Mutating a minibinder against a Comamonadaceae response regulator

The target is a response regulator transcription factor from Comamonadaceae, possibly a single domain of it.

Target sequence: MSLAIFLTEDNAIARAHLTQAVREFTGEELVGFATGEMDALTWLITHPDDWGLLILDLFLSDGHGLGVLAGCRVRKPSQKVVVVSNYATPDMRRRCLGLGADMVFDKITELDALMAYCVGLQQRAGLAQIHASSATD

Starting binder sequence: QYYDAEFIAAFFSEYFEALEENGLLDEEEIEEYEKLVEEFDEDNEESIEKLLEFFKKLNKKQQ

Computed backbone of the complex, before any changes:
């Protein structure tokens, strides 16, 4: 097991597409998902170390994704947060990065880039395990 | 249910500050949060649950 991915997405079709893309490109099953901000908050505060990547949609049906993003600044350096949005304007990207996002992707036009990022994280985790094992040998 | 009180307090401090800086909270909500933080006791689950209930209420208003 190399990368624990939690997804926030309230649109069932988009959620199914992202879930399948993650599975197809990384072989990972999501450790969970949330459709609303309250469900996301509840999961994140009760599982502070159980995820390596959060894929965060800012426009959840019942809240402020920007608040969730800011709260996730409280995390380990190994935990990454990426924002996905239909409205990934330069200003929105700058704001999200300033609130602690590691990356921002347009949900429509940058899905391949998002998947490449996920694969890269997965590979970096695998390389770190290989190097740690070699160091003790 | 397990709650890491220090983590939760830090998480929601960042959450609250971001909403406040973006003008997304009214004065009553700001005062209520500040009172909860002043009275926050890491060894008192009631304090933790009051903080969680505040954010649950806040999120319902945003719908």
């Amino acid at each position: 097991m190399s990368l624990a991915i939690f997804l926030t997405e309230d649109n069932a079709i988009a959620r199914a597409h992202l879930t399948q893309a993650v599975r197809e490109f990384t072989g990972e099953e999501l450790v969970g998902f949330a459709t609303g901000e309250m469900d996301a908050l509840t999961w994140l505060i009760t599982h502070p170390d159980d995820w390596g990547l959060l894929i965060l949609d800012l426009f959840l049906s019942d809240g402020h994704g920007l608040g969730v993003l800011a709260g996730c600044r409280v995390r380990k350096p190994s935990q990454k947060v990426v924002v996905v949005s239909n409205y990934a304007t330069p200003d929105m990207r700058r704001r999200c990065l300033g609130l602690g996002a590691d990356m921002v992707f347009d949900k429509i036009t940058e899905l391949d880039a998002l998947m490449a990022y996920c694969v890269g994280l997965q590979q970096r985790a695998g390389l770190a395990q290989i190097h740690a094992s070699s160091a003790t040998d | 249910q397990y709650y890491d009180a220090e983590f939760i307090a830090a998480f929601f401090s960042e959450y609250f500050e971001a909403l406040e800086e973006n003008g997304l909270l009214d004065e009553e909500e700001i005062e209520e949060y500040e009172k909860l933080v002043e009275e926050f006791d890491e060894d008192n689950e009631e304090s933790i649950e009051k903080l969680l209930e505040f954010f649950k209420k806040l999120n319902k208003k945003q719908q």

All structures and binding effects described here are computed predictions, and none has been measured in an experiment.

Q: Phe11, in the binder's first helix, rests against the target's Leu41, Ile45, Gly71 and Cys72. True or false: relative to the starting design, F11Y is predicted to favor binding.

A: False; it is predicted to disfavor binding strongly, and no reliable bound arrangement emerges. Tyrosine adds only a hydroxyl, which probably finds neither room nor a hydrogen-bond partner in this largely nonpolar patch. The starting design remains the running best.

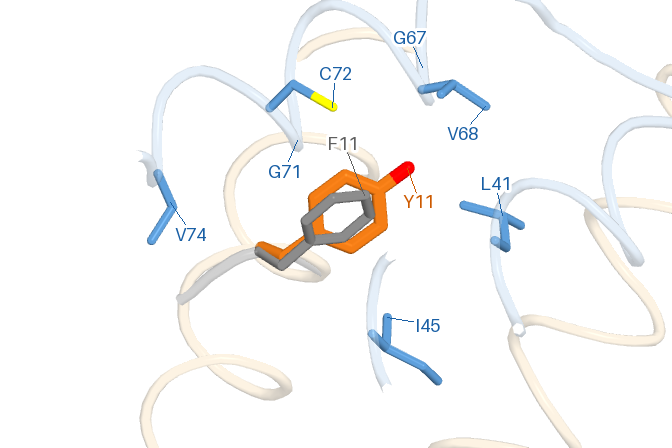
F11Y overlaid on the earlier pose, with the old side chain gray, the new one orange and target residues, including Leu41, Ile45, Gly71 and Cys72, blue. These views use one predicted model apiece and draw its polar contacts as dashes; only those that persist from model to model count as bonds in the text.

Q: Leu24 lies in a binder loop and makes no lasting contact with the target. What is the impact of L24P on predicted binding strength?

A: Predicted binding strength drops sharply, and the binder cannot be placed with confidence. Proline restricts the backbone and replaces leucine's nonpolar branch, so it may disturb the binder's own fold.

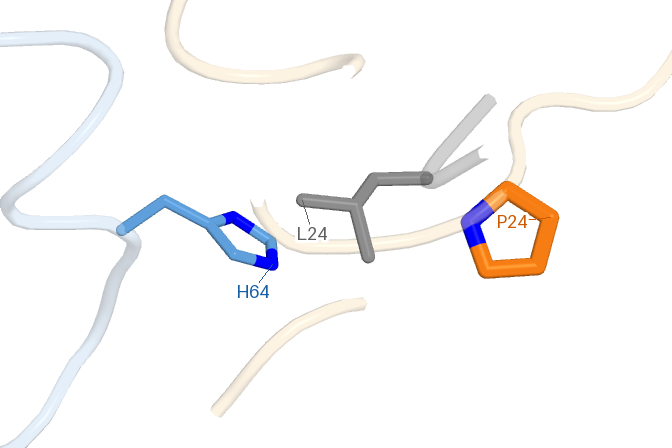
L24P overlaid on the earlier pose, with target His64.

Q: The binder's Phe7, in helix 1, lies against target Ile45, Pro48 and Val74. Could F7M boost predicted affinity?

A: No, binding is expected to fall greatly, and the model settles on no convincing complex. Methionine is hydrophobic too, but its flexible chain is probably a poor substitute for a broad, rigid ring.

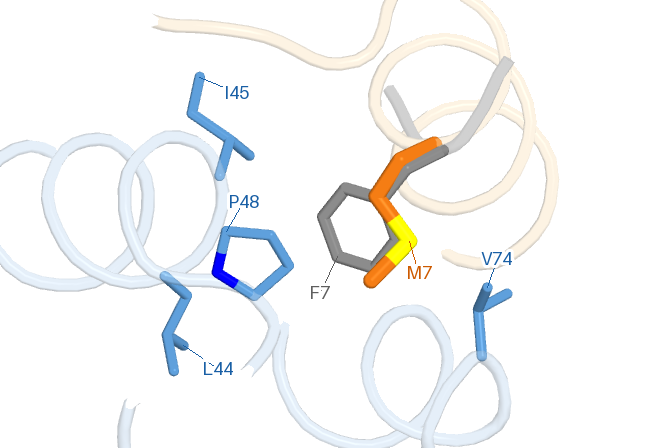
F7M overlaid on the earlier pose, with target Leu44, Ile45, Pro48 and Val74.

Q: L24F alters the binder's loop leucine, which has no steady partner on the target. True or false: this design is predicted to bind less well than the running best.

A: False; it is predicted to bind about as well, and the mutation is not kept. Phe24 reaches target His64 without evident benefit. A large hydrophobic residue may simply preserve leucine's structural role.

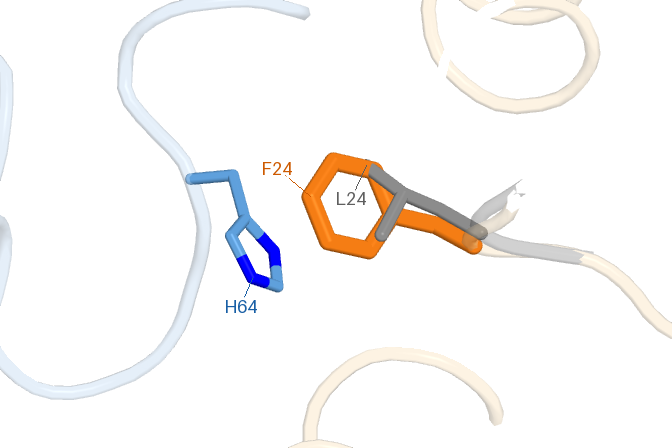
L24F beside target His64.

Q: Leu19, in binder helix 1, only grazes target His64 and Gly67. Is the L19I variant predicted to bind more tightly than the running best?

A: No, less tightly in the model. Ile19 sits against Gly67, while the binder's Gln1 loses contact with target Thr46. Isoleucine branches close to the backbone and suits helices less well, which might shift the binder's packing.

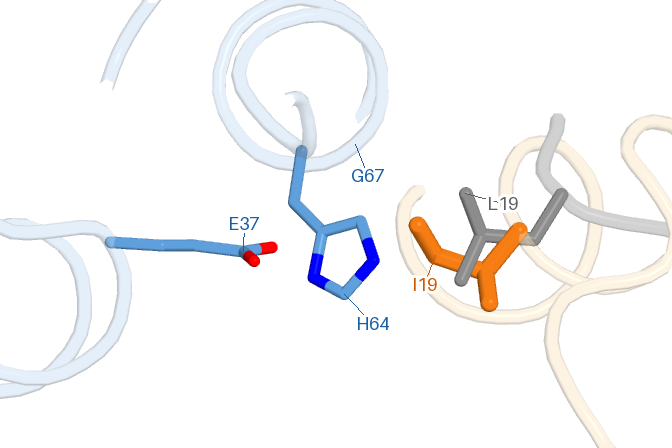
L19I with target Glu37, His64 and Gly67.

Q: Gln62, in binder helix 3, touches target His64 and hydrogen-bonds to it. Does Q62N leave predicted binding unchanged?

A: Yes, essentially unchanged, and the running best keeps Gln62. The shorter asparagine holds no steady contact with the target, suggesting that this hydrogen bond near the chain's end contributes little.

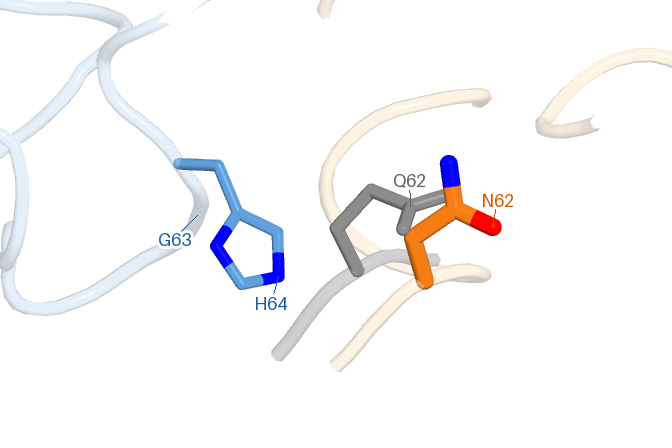
Q62N with target Gly63 and His64.

Q: L24N puts a small polar residue in place of the binder's loop leucine, which lacks a regular target contact. True or false: relative to the running best, this is expected to favor binding.

A: False; it is expected to disfavor binding heavily, and no dependable complex appears. Since phenylalanine is tolerated while proline and asparagine are not, position 24 probably needs hydrophobic bulk to hold the binder together.

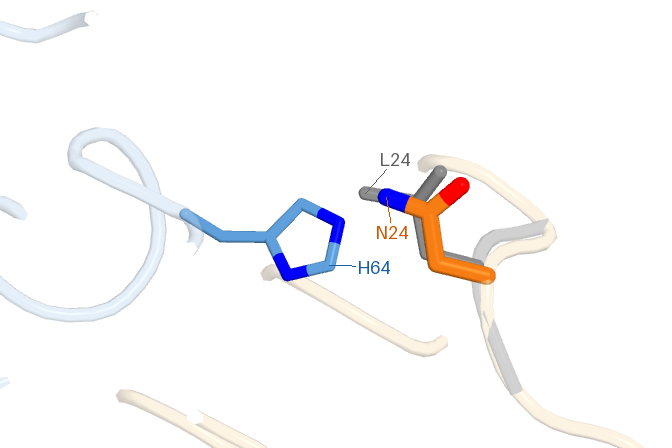
L24N overlaid on the earlier pose, with target His64.

Q: Glu14, in binder helix 1, forms a salt bridge with target Arg73. How does E14N affect modelled binding strength?

A: Modelled binding strength increases greatly, and E14N joins the running best. Asn14 only brushes target Ala70, Gly71, Arg73 and Val74. The binder's Phe7 trades target Ile45 and Val74 for Leu44, its Asp4 meets target Pro48 near the like-charged Asp49, and its Gln1 leaves target Thr46. A shorter, neutral side chain may let the helix settle more favorably, though the contacts alone do not explain so large a gain.

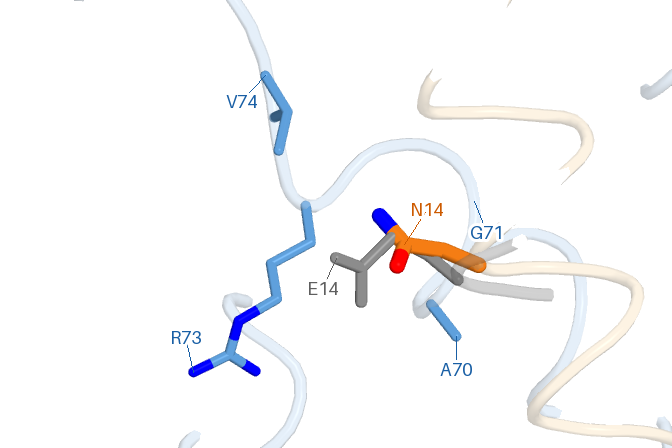
E14N with target Ala70, Gly71, Arg73 and Val74.

Q: With E14N in place, the binder's Phe11 nestles among target Leu41, Leu44, Ile45, Gly71 and Cys72. Could F11Y raise predicted affinity in this setting?

A: No, predicted binding is much reduced, with no trustworthy placement of the binder. The pocket apparently still cannot accommodate a hydroxyl.

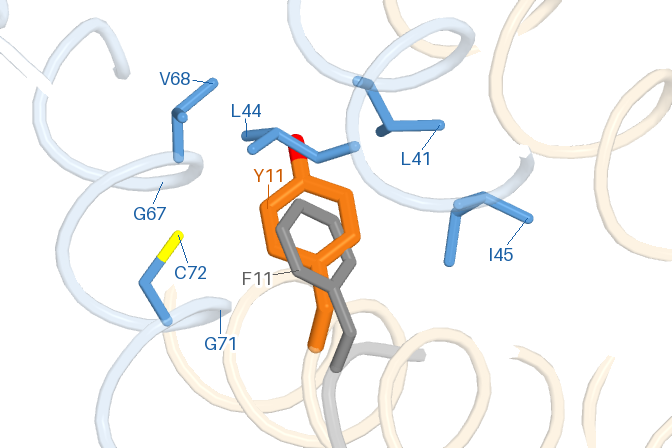
F11Y overlaid on the earlier pose, with target Leu41, Leu44, Ile45, Gly71 and Cys72.

Q: Leu52, in binder helix 3, leans on target Ile45. True or false: with L52F, the binder is no longer predicted to bind as well as the running best.

A: True; it is predicted to bind far less well. Phe52 still touches Ile45, but binder Phe7 moves from target Leu44 back to Val74, and binder Asp4 leaves target Pro48 and Asp49. The bulkier ring may push helix 1 out of the position it adopts with E14N.

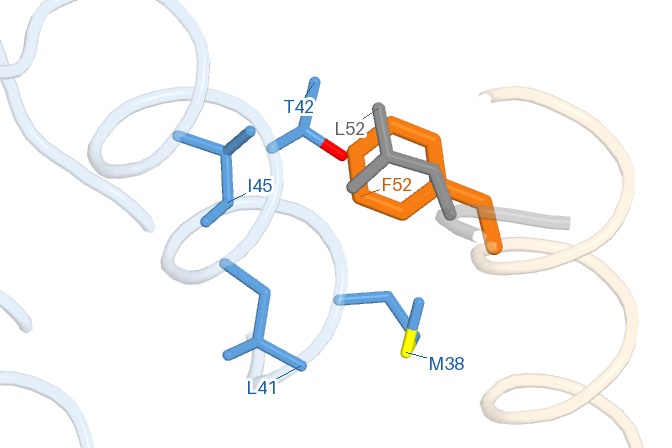
L52F with target Met38, Leu41, Thr42 and Ile45.

Q: Asn59, in binder helix 3, contacts target Met38. Does the N59H variant bind more tightly than the running best in the model?

A: Yes, it is modelled to bind more tightly, and N59H is carried forward alongside E14N. His59 keeps Met38, adds target Glu37 and Asp62, and hydrogen-bonds to both the backbone and side chain of Asp62. The gain plausibly comes from a ring that offers packing surface and hydrogen bonding to this acidic patch.

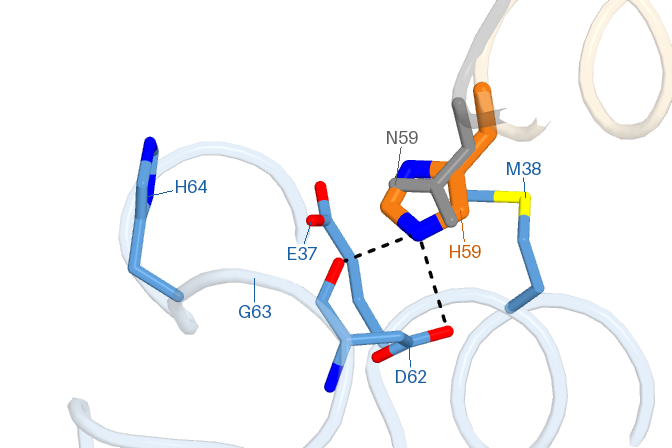
N59H with target Glu37, Met38 and Asp62.

Q: In the binder carrying E14N and N59H, Phe11 still sits among target Leu41, Leu44, Ile45, Gly71 and Cys72. Does F11Y leave computed binding unchanged?

A: No, computed binding goes down steeply, and the bound arrangement is again uncertain. The added contacts at binder His59 seem unable to offset a polar group in this pocket.

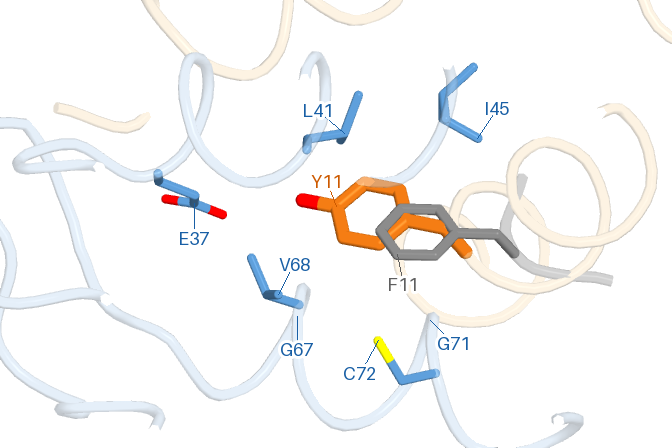
F11Y overlaid on the earlier pose, with target Leu41, Ile45, Gly71 and Cys72.

Q: The binder's Phe7 now lies among target Leu44, Pro48, Trp51, Cys72 and Arg75. True or false: relative to the running best, F7K is predicted to favor binding.

A: False; predicted binding is far weaker, and no credible docking results. Lysine removes the ring and would bring positive charge into a mostly nonpolar site beside Arg75. Together with F7M, this suggests a need for aromatic shape as well as hydrophobicity.

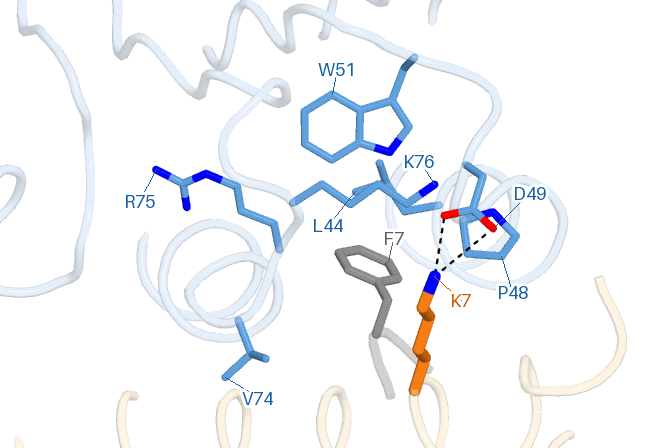
F7K with target Leu44, Pro48, Trp51 and Arg75.

Q: The binder's Leu52 still rests on target Ile45. What impact does L52F have on predicted binding strength now that N59H is present?

A: Predicted strength decreases greatly. Phe52 retains Ile45, and binder Phe7, Asn14 and Leu24 pick up target Val74, Ala70 and His64, respectively. However, binder Tyr3 loses target Lys76, and binder Asp4 again leaves Pro48 and Asp49. Extra bulk at position 52 probably displaces the start of helix 1.

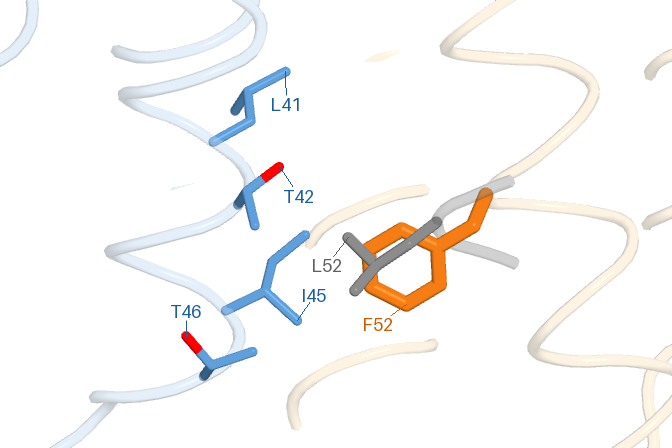
L52F with target Leu41, Thr42, Ile45 and Thr46.

Q: Phe12, in binder helix 1, presses against target Ile45. Could F12Y improve the expected affinity?

A: No, binding is expected to weaken severely, and the model cannot position the binder reliably. As at position 11, the added hydroxyl may be crowded or buried without a partner.

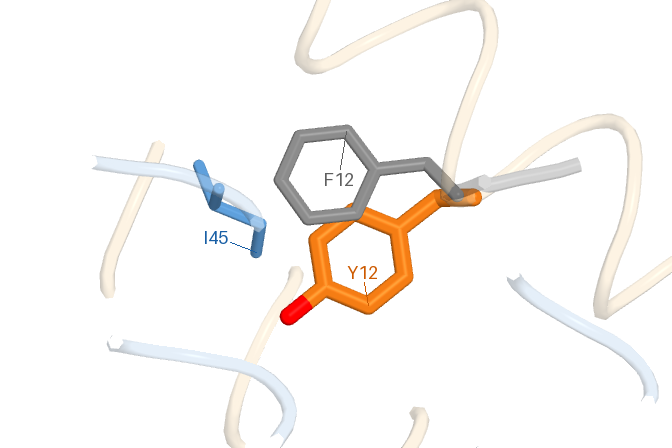
F12Y overlaid on the earlier pose, with target Ile45.

Q: Ile8, in binder helix 1, touches target Ile45 and Pro48. True or false: with I8R, predicted binding falls short of the running best.

A: False; predicted binding is about as good, and Ile8 stays. Arg8 keeps both contacts and hydrogen-bonds to the backbone of Ile45. Binder Tyr3 gains target Pro48, Asp49 and Arg75, while binder Phe7 loses Arg75. Arginine's long carbon stem probably stands in for isoleucine, with the other changes bringing no net benefit.

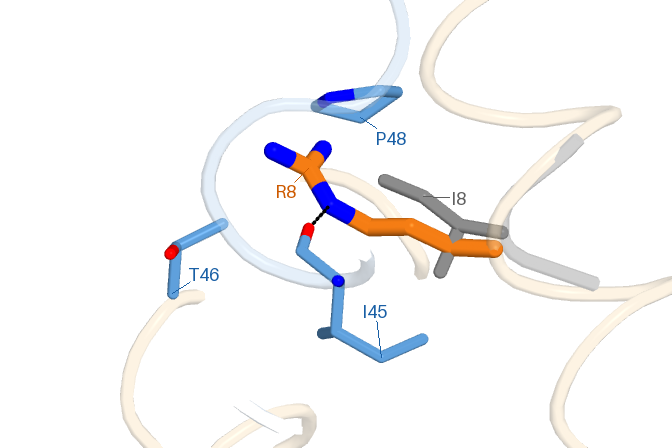
I8R with target Ile45, Thr46 and Pro48.

Q: F11V replaces the binder ring that contacts target Leu41, Leu44, Ile45, Gly71 and Cys72. Is this variant computed to bind more tightly than the running best?

A: No, it is computed to bind far less tightly. Val11 reaches only Ile45 and Gly71, although binder Phe55 gains target Met38. Valine likely leaves the pocket underfilled, so with F11Y in mind, the site seems to require both size and nonpolar character.

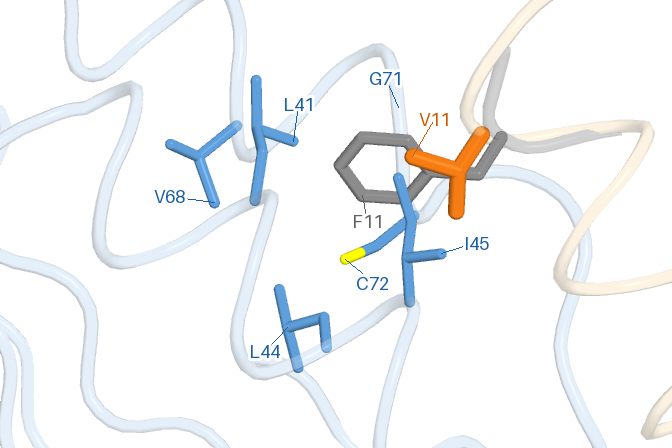
F11V with target Leu41, Leu44, Ile45, Gly71 and Cys72.

Q: Asp4, early in binder helix 1, touches target Pro48 and lies near the similarly charged Asp49. Does D4P leave predicted binding unchanged?

A: No, predicted binding goes far down, despite removal of the like-charge pairing. Pro4 only skims Pro48. Binder Phe7 exchanges target Leu44 and Trp51 for Ile45, binder Tyr3 loses target Lys76, and binder Asn14 gains target Ala70. Proline may reshape the start of the helix and draw Phe7 out of its site.

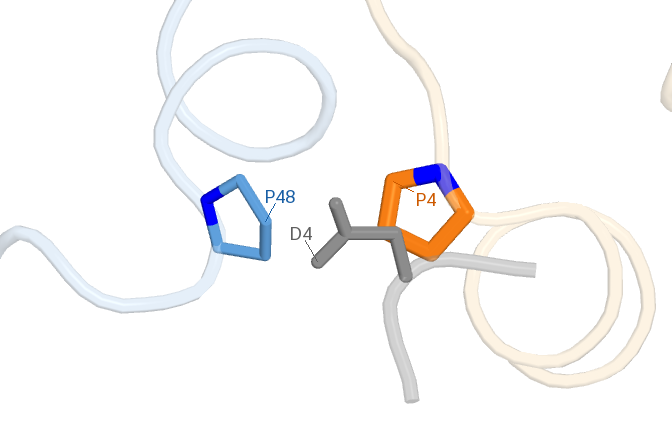
D4P with target Pro48, the old binder overlaid on the new pose.

The best design overall carries E14N and N59H. It is predicted to bind far better than the starting design, with a confidently modelled interface.

Final binder sequence: QYYDAEFIAAFFSNYFEALEENGLLDEEEIEEYEKLVEEFDEDNEESIEKLLEFFKKLHKKQQ

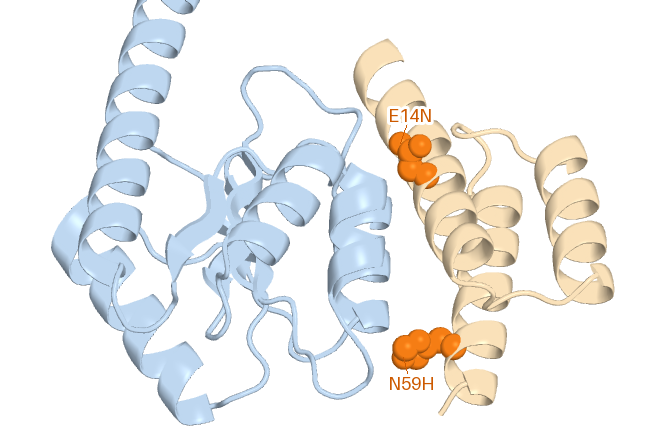
The whole final complex, with the target pale blue, the binder pale orange and the side chains changed by E14N and N59H as orange spheres.

The predictions favor a binder that covers the target's nonpolar surface around Leu41, Leu44, Ile45 and Cys72 with phenylalanines at positions 7, 11 and 12, supported by leucine at 52. Position 8 accepts isoleucine or arginine. The binder's Tyr15 hydrogen-bonds to target Glu37, though no mutation tests its importance. Around this core, the predictions prefer a short, neutral asparagine at 14 to a salt-bridging glutamate, and a hydrogen-bonding histidine at 59 facing target Asp62.

They also favor keeping residues that probably maintain the binder's shape: Asp4, Leu19 and a large hydrophobic side chain at 24. The changes they advise against are tyrosine at 11 or 12, loss of the ring at 7 or 11, phenylalanine at 52, isoleucine at 19, proline at 4 or 24, and asparagine at 24.